Mutational analysis of a nanobody against an ArsR-type helix-turn-helix protein

A lysine on one helix of the target stood out in the starting complex: two nanobody aspartates paired with its charge, while a valine and a phenylalanine lay against it. The target was a bacterial HTH arsR-type domain-containing protein, and the site around this lysine combined hydrophobic helical residues with several arginines. All structures were generated computationally, and effects on binding were predicted from them rather than measured.

Target sequence: MLMYARDNGATASDLQEPLVSDSVIEAATITLGMLADATRLRLMAALVEAESDVTALTRAVGAARPAVSQHLGKLRLAGLVQARRDGRRSVYAVTDPHVRRLVLEALRTAEHRVTDRPAHHAPAPRPAPAPSPGPPSTPAPAPTPTSNRTPT

Starting nanobody: EVQLVESGGGLVQPGGSLRLSCAASGFTSSFAVTAWYRQAPGKGRELVAGIDDDGDTFYADSVKGRFTISRDNAKNTLYLQMNSLRPEDTAVYYCAAMEATENGTLNDLHWGQGTLVTVSS

Residues are numbered sequentially along each chain, without an antibody numbering scheme. All mutations were in the binder, and each round began from the best design so far, called the current lead.

Round 1. V33Y replaced a CDR1 valine that rested against target Q70, G73, K74 and L77. Predicted binding after the mutation was greatly reduced. No reliable pose emerged, suggesting that a tyrosine ring could not fit where valine sat so close to the helix.

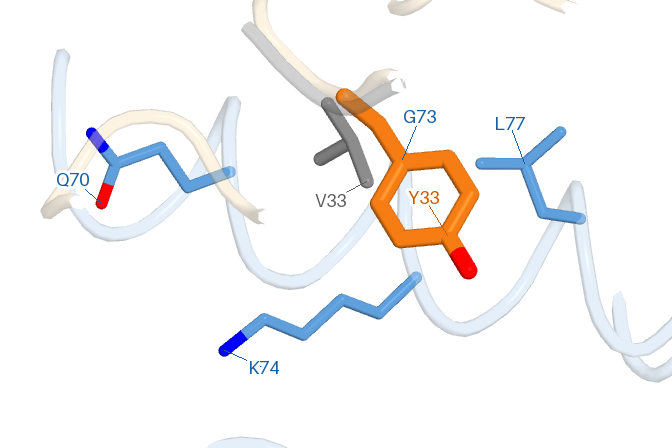
V33Y overlaid on the earlier pose beside target Q70, G73, K74 and L77, with the old side chain gray, the new one orange and target residues blue. Here and below, any dashes link polar atoms that lie close in one sampled model; the text follows the consensus of the predictions, so the two can differ.

Round 2. M98Q altered a CDR3 methionine lying against target G73 and R76. The modelled interaction kept about the strength of the current lead, which was retained. Glutamine stayed against target R76 and hydrogen-bonded to it and Y92, perhaps offsetting the lost G73 contact.

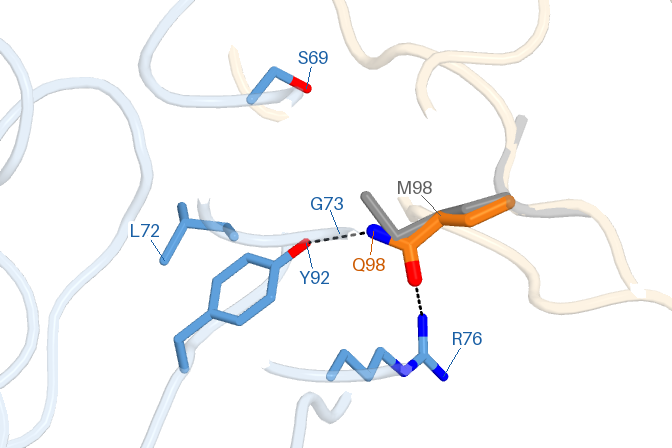
M98Q with target G73, R76 and Y92.

Round 3. L106V and N107K changed a CDR3 leucine touching target R85, R88 and R89, and an asparagine hydrogen-bonded to target R76, S90 and Y92. Set against the current lead, the variant was predicted to bind less well. In a shifted pose, valine contacted target S90 and Y92, while lysine kept only the backbone bond to R76. Positive charge among arginines may have been unfavorable, although the two mutations were not separated.

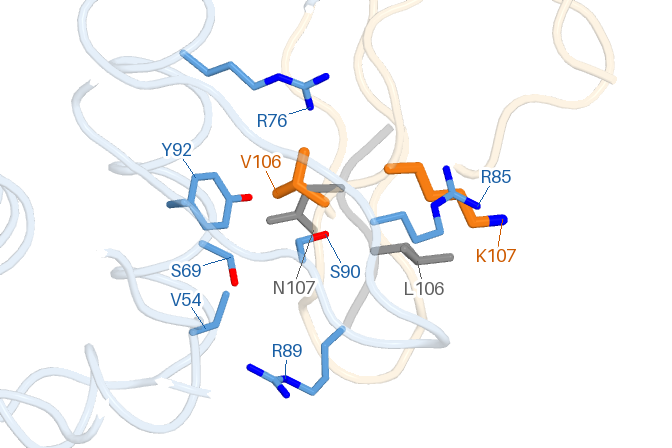
L106V and N107K with target R76, R85, R89, S90 and Y92.

Round 4. T105D replaced a CDR3 threonine that leaned on target R89 and made backbone hydrogen bonds with S90. Computed binding improved greatly, and the variant became the current lead. The binder shifted and the aspartate formed a salt bridge with target R65, while binder A35, D53 and G104 gained contacts with target L77, Q70 and S69, respectively. Charge pairing probably drove the gain, helped by the repositioning.

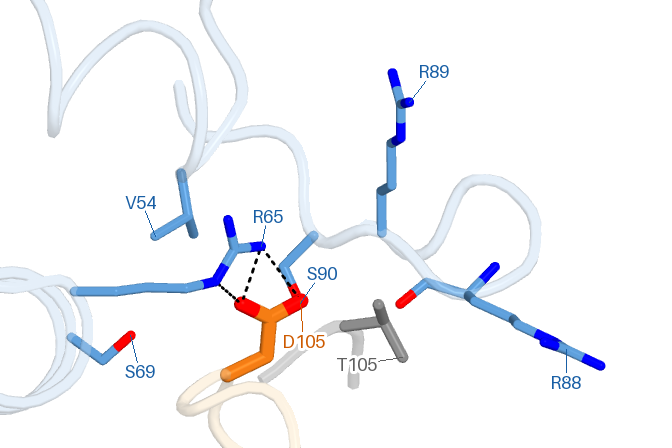
T105D near target R65, R89 and S90, with the old binder overlaid on the new pose.

Round 5. A32H in CDR1 and D108Q in CDR3 altered residues that only grazed target Q70 and R76, respectively. The predicted interaction lost strength against the current lead. Histidine settled against target Q70 and glutamine brushed R85, but binder A35 left target L77, and binder N107 lost its backbone bond to target R76. Those losses, or the removal of negative charge near arginines, may have outweighed the added packing.

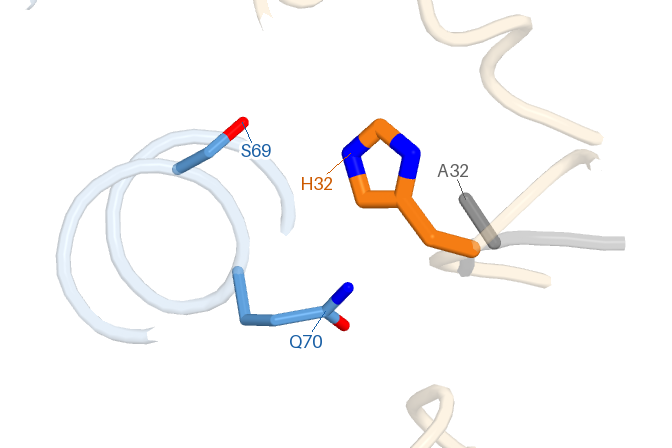
A32H with target S69 and Q70.

Round 6. D53Y, E99Q and D108N removed three acidic side chains. In CDR2, D53 had bonded to target Q70 through its backbone; in CDR3, E99 had no steady partner and D108 skimmed target R76. Predicted binding was inferior to that of the current lead. The pose shifted, but the new residues made equivalent contacts, which left the result unexplained. Weaker overall attraction to a basic surface was one possibility.

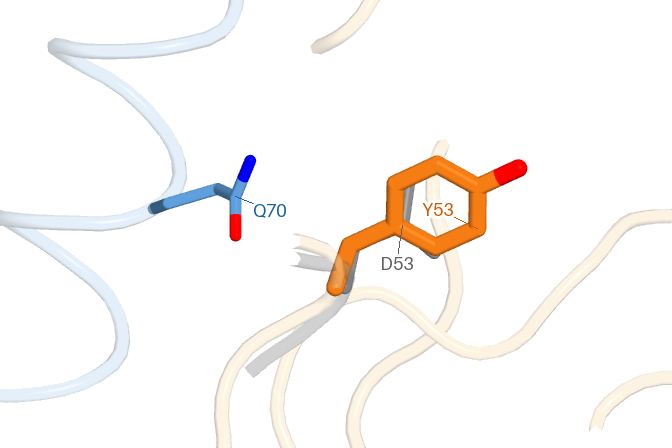
D53Y with target Q70.

Round 7. A32S and F58V changed the alanine near target Q70 and a CDR2 phenylalanine resting on target M34 and K74. Binding was predicted to improve, and both mutations entered the current lead. Serine hydrogen-bonded to target Q70, and valine kept only the M34 contact. Binder D53 also engaged target Q70 more fully, and framework L47 reached target L77 as binder L109 left it. The smaller valine may have let its neighbors settle more favorably.

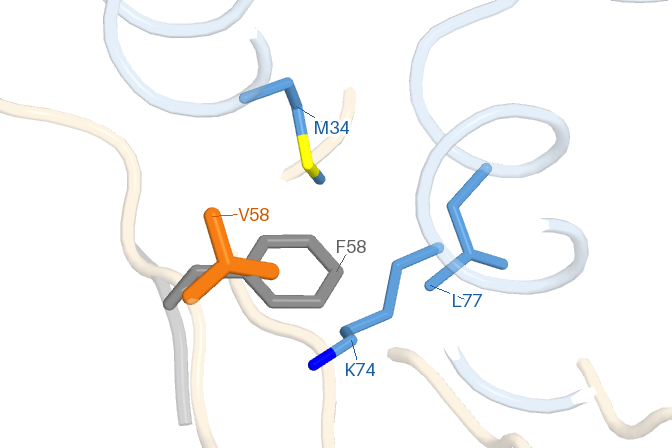
F58V with target M34, K74 and L77.

Round 8. D52E lengthened a CDR2 aspartate that lay against target K74 and formed a salt bridge with it. The modelled interaction was far weaker than that of the current lead, and the binder could not be placed reliably. Because charge was conserved, the extra methylene probably disrupted a closely fitted pairing.

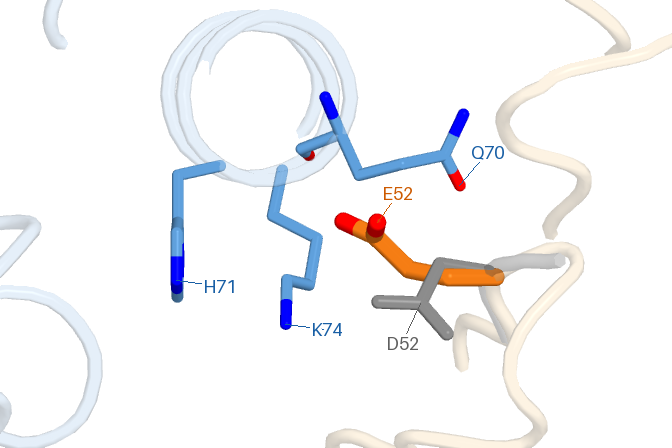
D52E overlaid on the earlier pose beside target Q70, H71 and K74.

Round 9. L106I replaced a leucine that by now rested on target S69. Compared with the current lead, the variant was far inferior in predicted binding. Isoleucine kept that contact and added a backbone bond to target Y92, but binder S32 and D53 lost their hydrogen bonds to target Q70, and binder L47 left target L77. Branching nearer the backbone may have disturbed the loop in this particular pose.

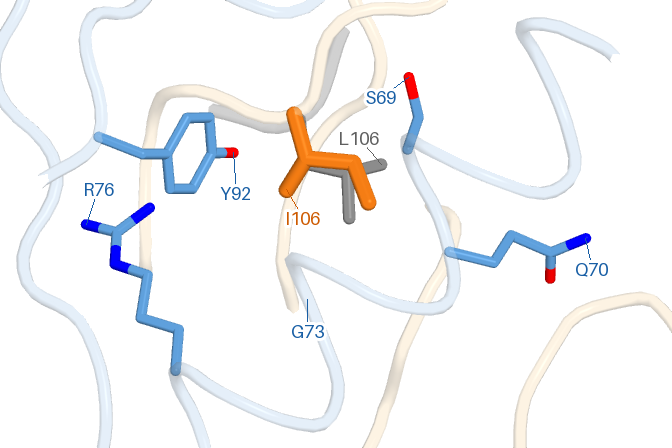
L106I with target S69, Q70 and Y92.

Round 10. M98I and N107A altered the methionine covering target G73, R76 and L77 and the asparagine bonded to target R76 and R85. Predicted binding fell sharply. Isoleucine touched only target G73 and L77, alanine kept only the backbone bond to R76, and binder A35 and L47 both left target L77. Losing the asparagine's polar group was a plausible cause, but neither mutation was isolated.

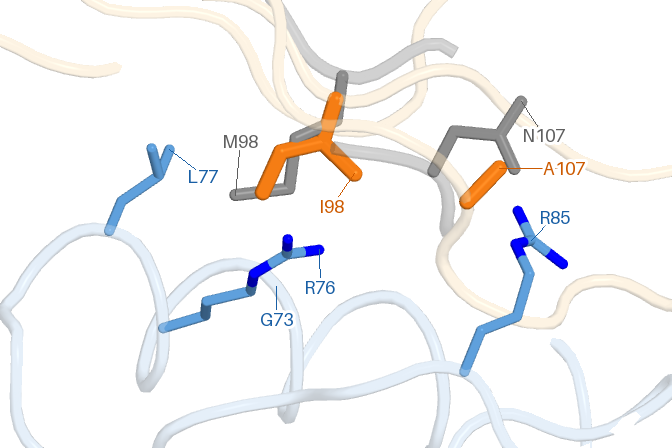
M98I and N107A with target G73, R76, L77 and R85.

Round 11. D52S, D56Y and M98W replaced both CDR2 aspartates paired with target K74, along with the methionine over target G73, R76 and L77. The computed interaction lost much of its strength. The binder adopted a different pose, with serine against target K74, tyrosine against G33 and M34, and tryptophan against G73 and R76. This packing probably could not replace two salt bridges, although the added bulk may also have hurt.

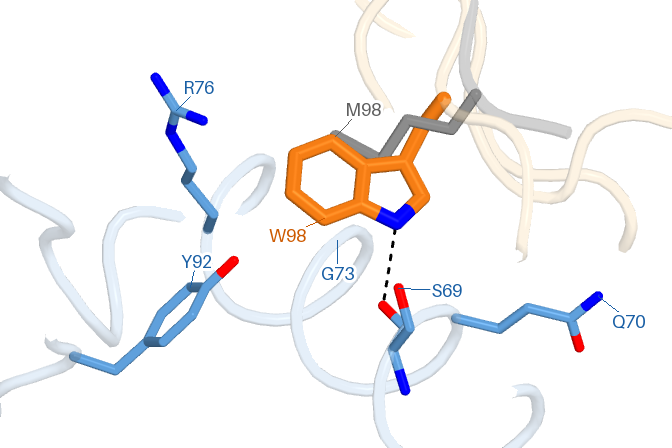
M98W near target G73, R76 and Y92, with the old binder overlaid on the new pose.

Round 12. V58F restored phenylalanine where valine touched target M34. Set against the current lead, the revertant was predicted to bind more weakly. The ring regained target K74, while binder L47 moved from target L77 to A78. This single change showed that valine was favored in this background, possibly because it allowed the framework leucine to reach target L77.

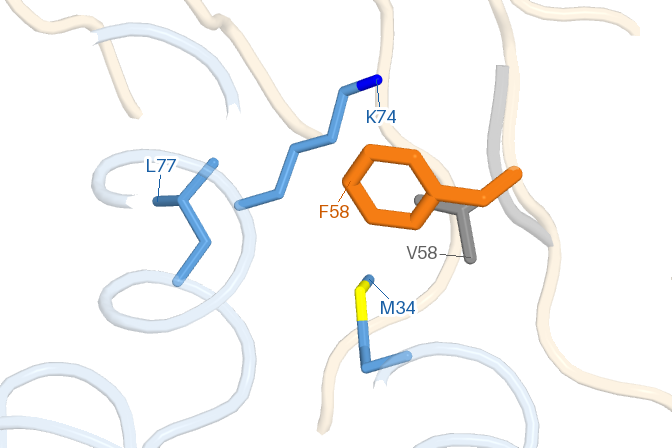
V58F near target M34, K74 and L77, with the old binder overlaid on the new pose.

Round 13. V58F, M98I and G104D changed the valine on target M34, the methionine on target G73, R76 and L77, and a CDR3 glycine whose backbone bonded to target S69. Predicted binding improved, and all three were carried into the current lead. In a shifted pose, phenylalanine met target M34 and K74, isoleucine met G73 and L77, and aspartate lay against R65 and S69. Binder D54 also gained a hydrogen bond to target Q70. Extra negative charge beside target R65 may have helped, but the gain could be assigned only to the combination.

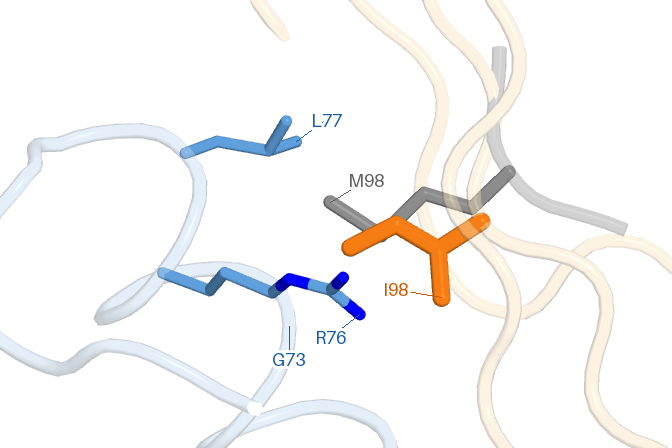
M98I with target G73, R76 and L77.

Round 14. D104Y, D105S and N107E remodelled CDR3. D104 had touched target R65 and S69; D105 had engaged target T55, R65, R89 and S90; and N107 had bonded to target S69, R76, S90 and Y92. The modelled interaction roughly matched the current lead, which was kept. Despite a shift, tyrosine covered target R65, P66 and S69, serine hydrogen-bonded to R65, and glutamate preserved the asparagine's bonding partners. The new acid and broader packing may have compensated for the two lost aspartates.

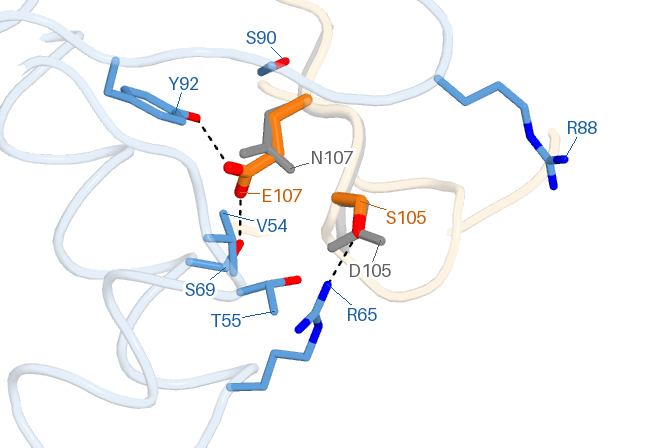
N107E and D105S near target R65, S69, S90 and Y92, with the old binder overlaid on the new pose.

Round 15. V33N, A35I and I98V altered the valine on target Q70, G73, K74 and L77, a CDR1 alanine just reaching target L77, and the isoleucine on target G73 and L77. Predicted binding was far inferior to that of the current lead, and no dependable pose was obtained. Burying a polar amide at position 33 or crowding position 35 could have spoiled the fit to the helix.

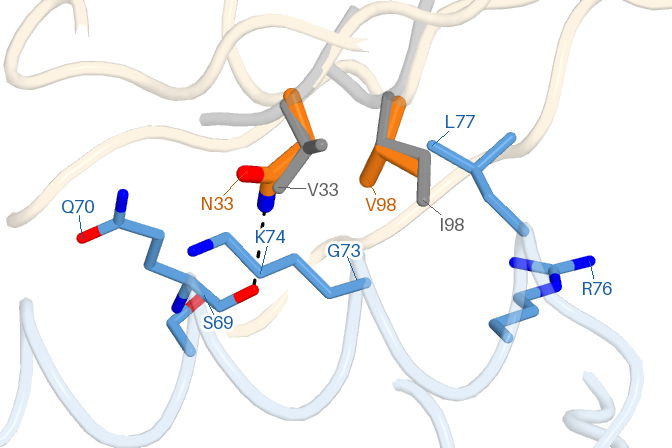
V33N and I98V with target Q70, G73, K74 and L77.

Round 16. E102D and L106I changed a CDR3 glutamate resting on target R88 and the leucine now lying along target R85, R88 and R89. Computed binding was essentially unchanged, and the current lead stood. The pose shifted, aspartate formed a salt bridge with target R88, and isoleucine retained R85 and R88. Either the bridge offset a cost of L106I, or this pose tolerated isoleucine better than that of round 9.

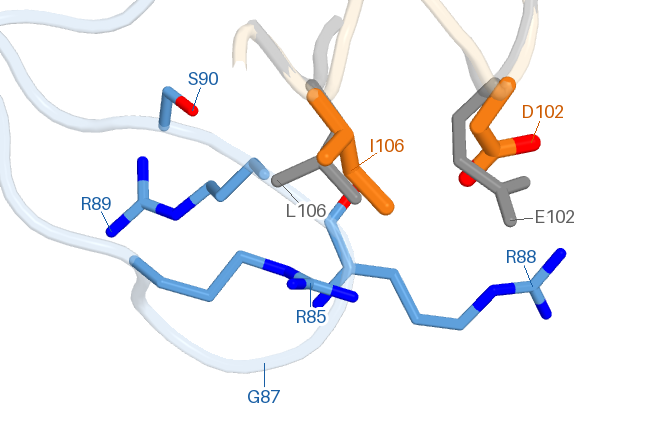
L106I and E102D with target R85, R88 and R89.

Round 17. D54H, D104L and D108W replaced aspartates that, respectively, hydrogen-bonded to target Q70, lay against R65 and S69, and paired with R85. The predicted interaction lost strength against the current lead. Histidine kept the bond to target Q70 and leucine added P66, but tryptophan only grazed R76. In the shifted pose, binder D56 also lost its bridge to target K74, so poorer charge pairing was the likely cost.

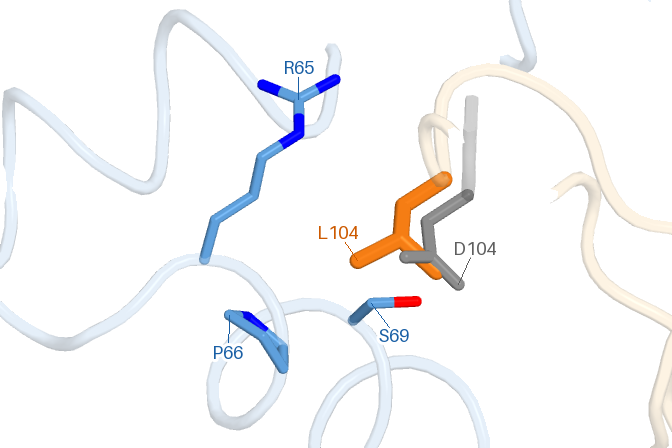
D104L near target R65, P66 and S69, with the old binder overlaid on the new pose.

Round 18. N107K replaced the asparagine bonded to target S69, R76, S90 and Y92. Set against the current lead, the variant was inferior in predicted binding. The pose shifted, and lysine kept only the backbone bond to target R76. As round 3 had suggested, a long, positive side chain seemed ill suited to this polar site among arginines.

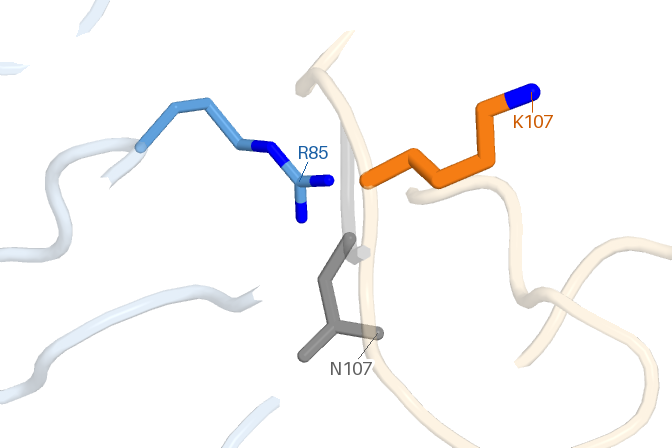
N107K near target R85, with the old binder overlaid on the new pose.

The best design was that of round 13, which was predicted to bind far better than the start and had a confidently modelled interface. It carried A32S, M98I, G104D and T105D, with position 58 returned to phenylalanine.

Final nanobody: EVQLVESGGGLVQPGGSLRLSCAASGFTSSFSVTAWYRQAPGKGRELVAGIDDDGDTFYADSVKGRFTISRDNAKNTLYLQMNSLRPEDTAVYYCAAIEATENDDLNDLHWGQGTLVTVSS

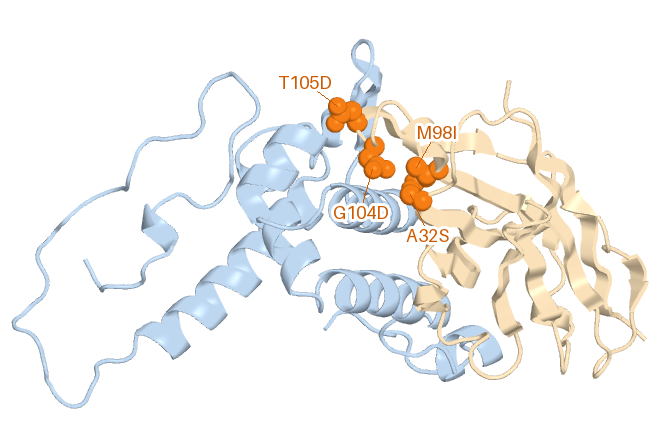
The final complex, with the target pale blue, the binder pale orange and side chains that differ from the start as orange spheres.

Overall, the predictions favored a binder that fitted closely against the target helix bearing Q70, G73, K74 and L77. This meant a compact hydrophobic valine at binder position 33, aspartates at 52 and 56 for target K74, and small polar residues at 32, 53 and 54 around target Q70. Position 98 accepted methionine, glutamine or isoleucine in suitable backgrounds, and both valine and phenylalanine at 58 served in leads, although valine won the direct comparison.

In CDR3, the predictions favored acidic residues facing the target's arginines, most clearly aspartate at 105 for target R65, accompanied by those at 104 and 108. Leucine was the safest choice at 106, and 107 suited a hydrogen-bond acceptor such as asparagine or, in one combination, glutamate. The models argued against bulk at 33, a longer acid at 52, lysine at 107, and trading several acidic residues for neutral ones without compensation.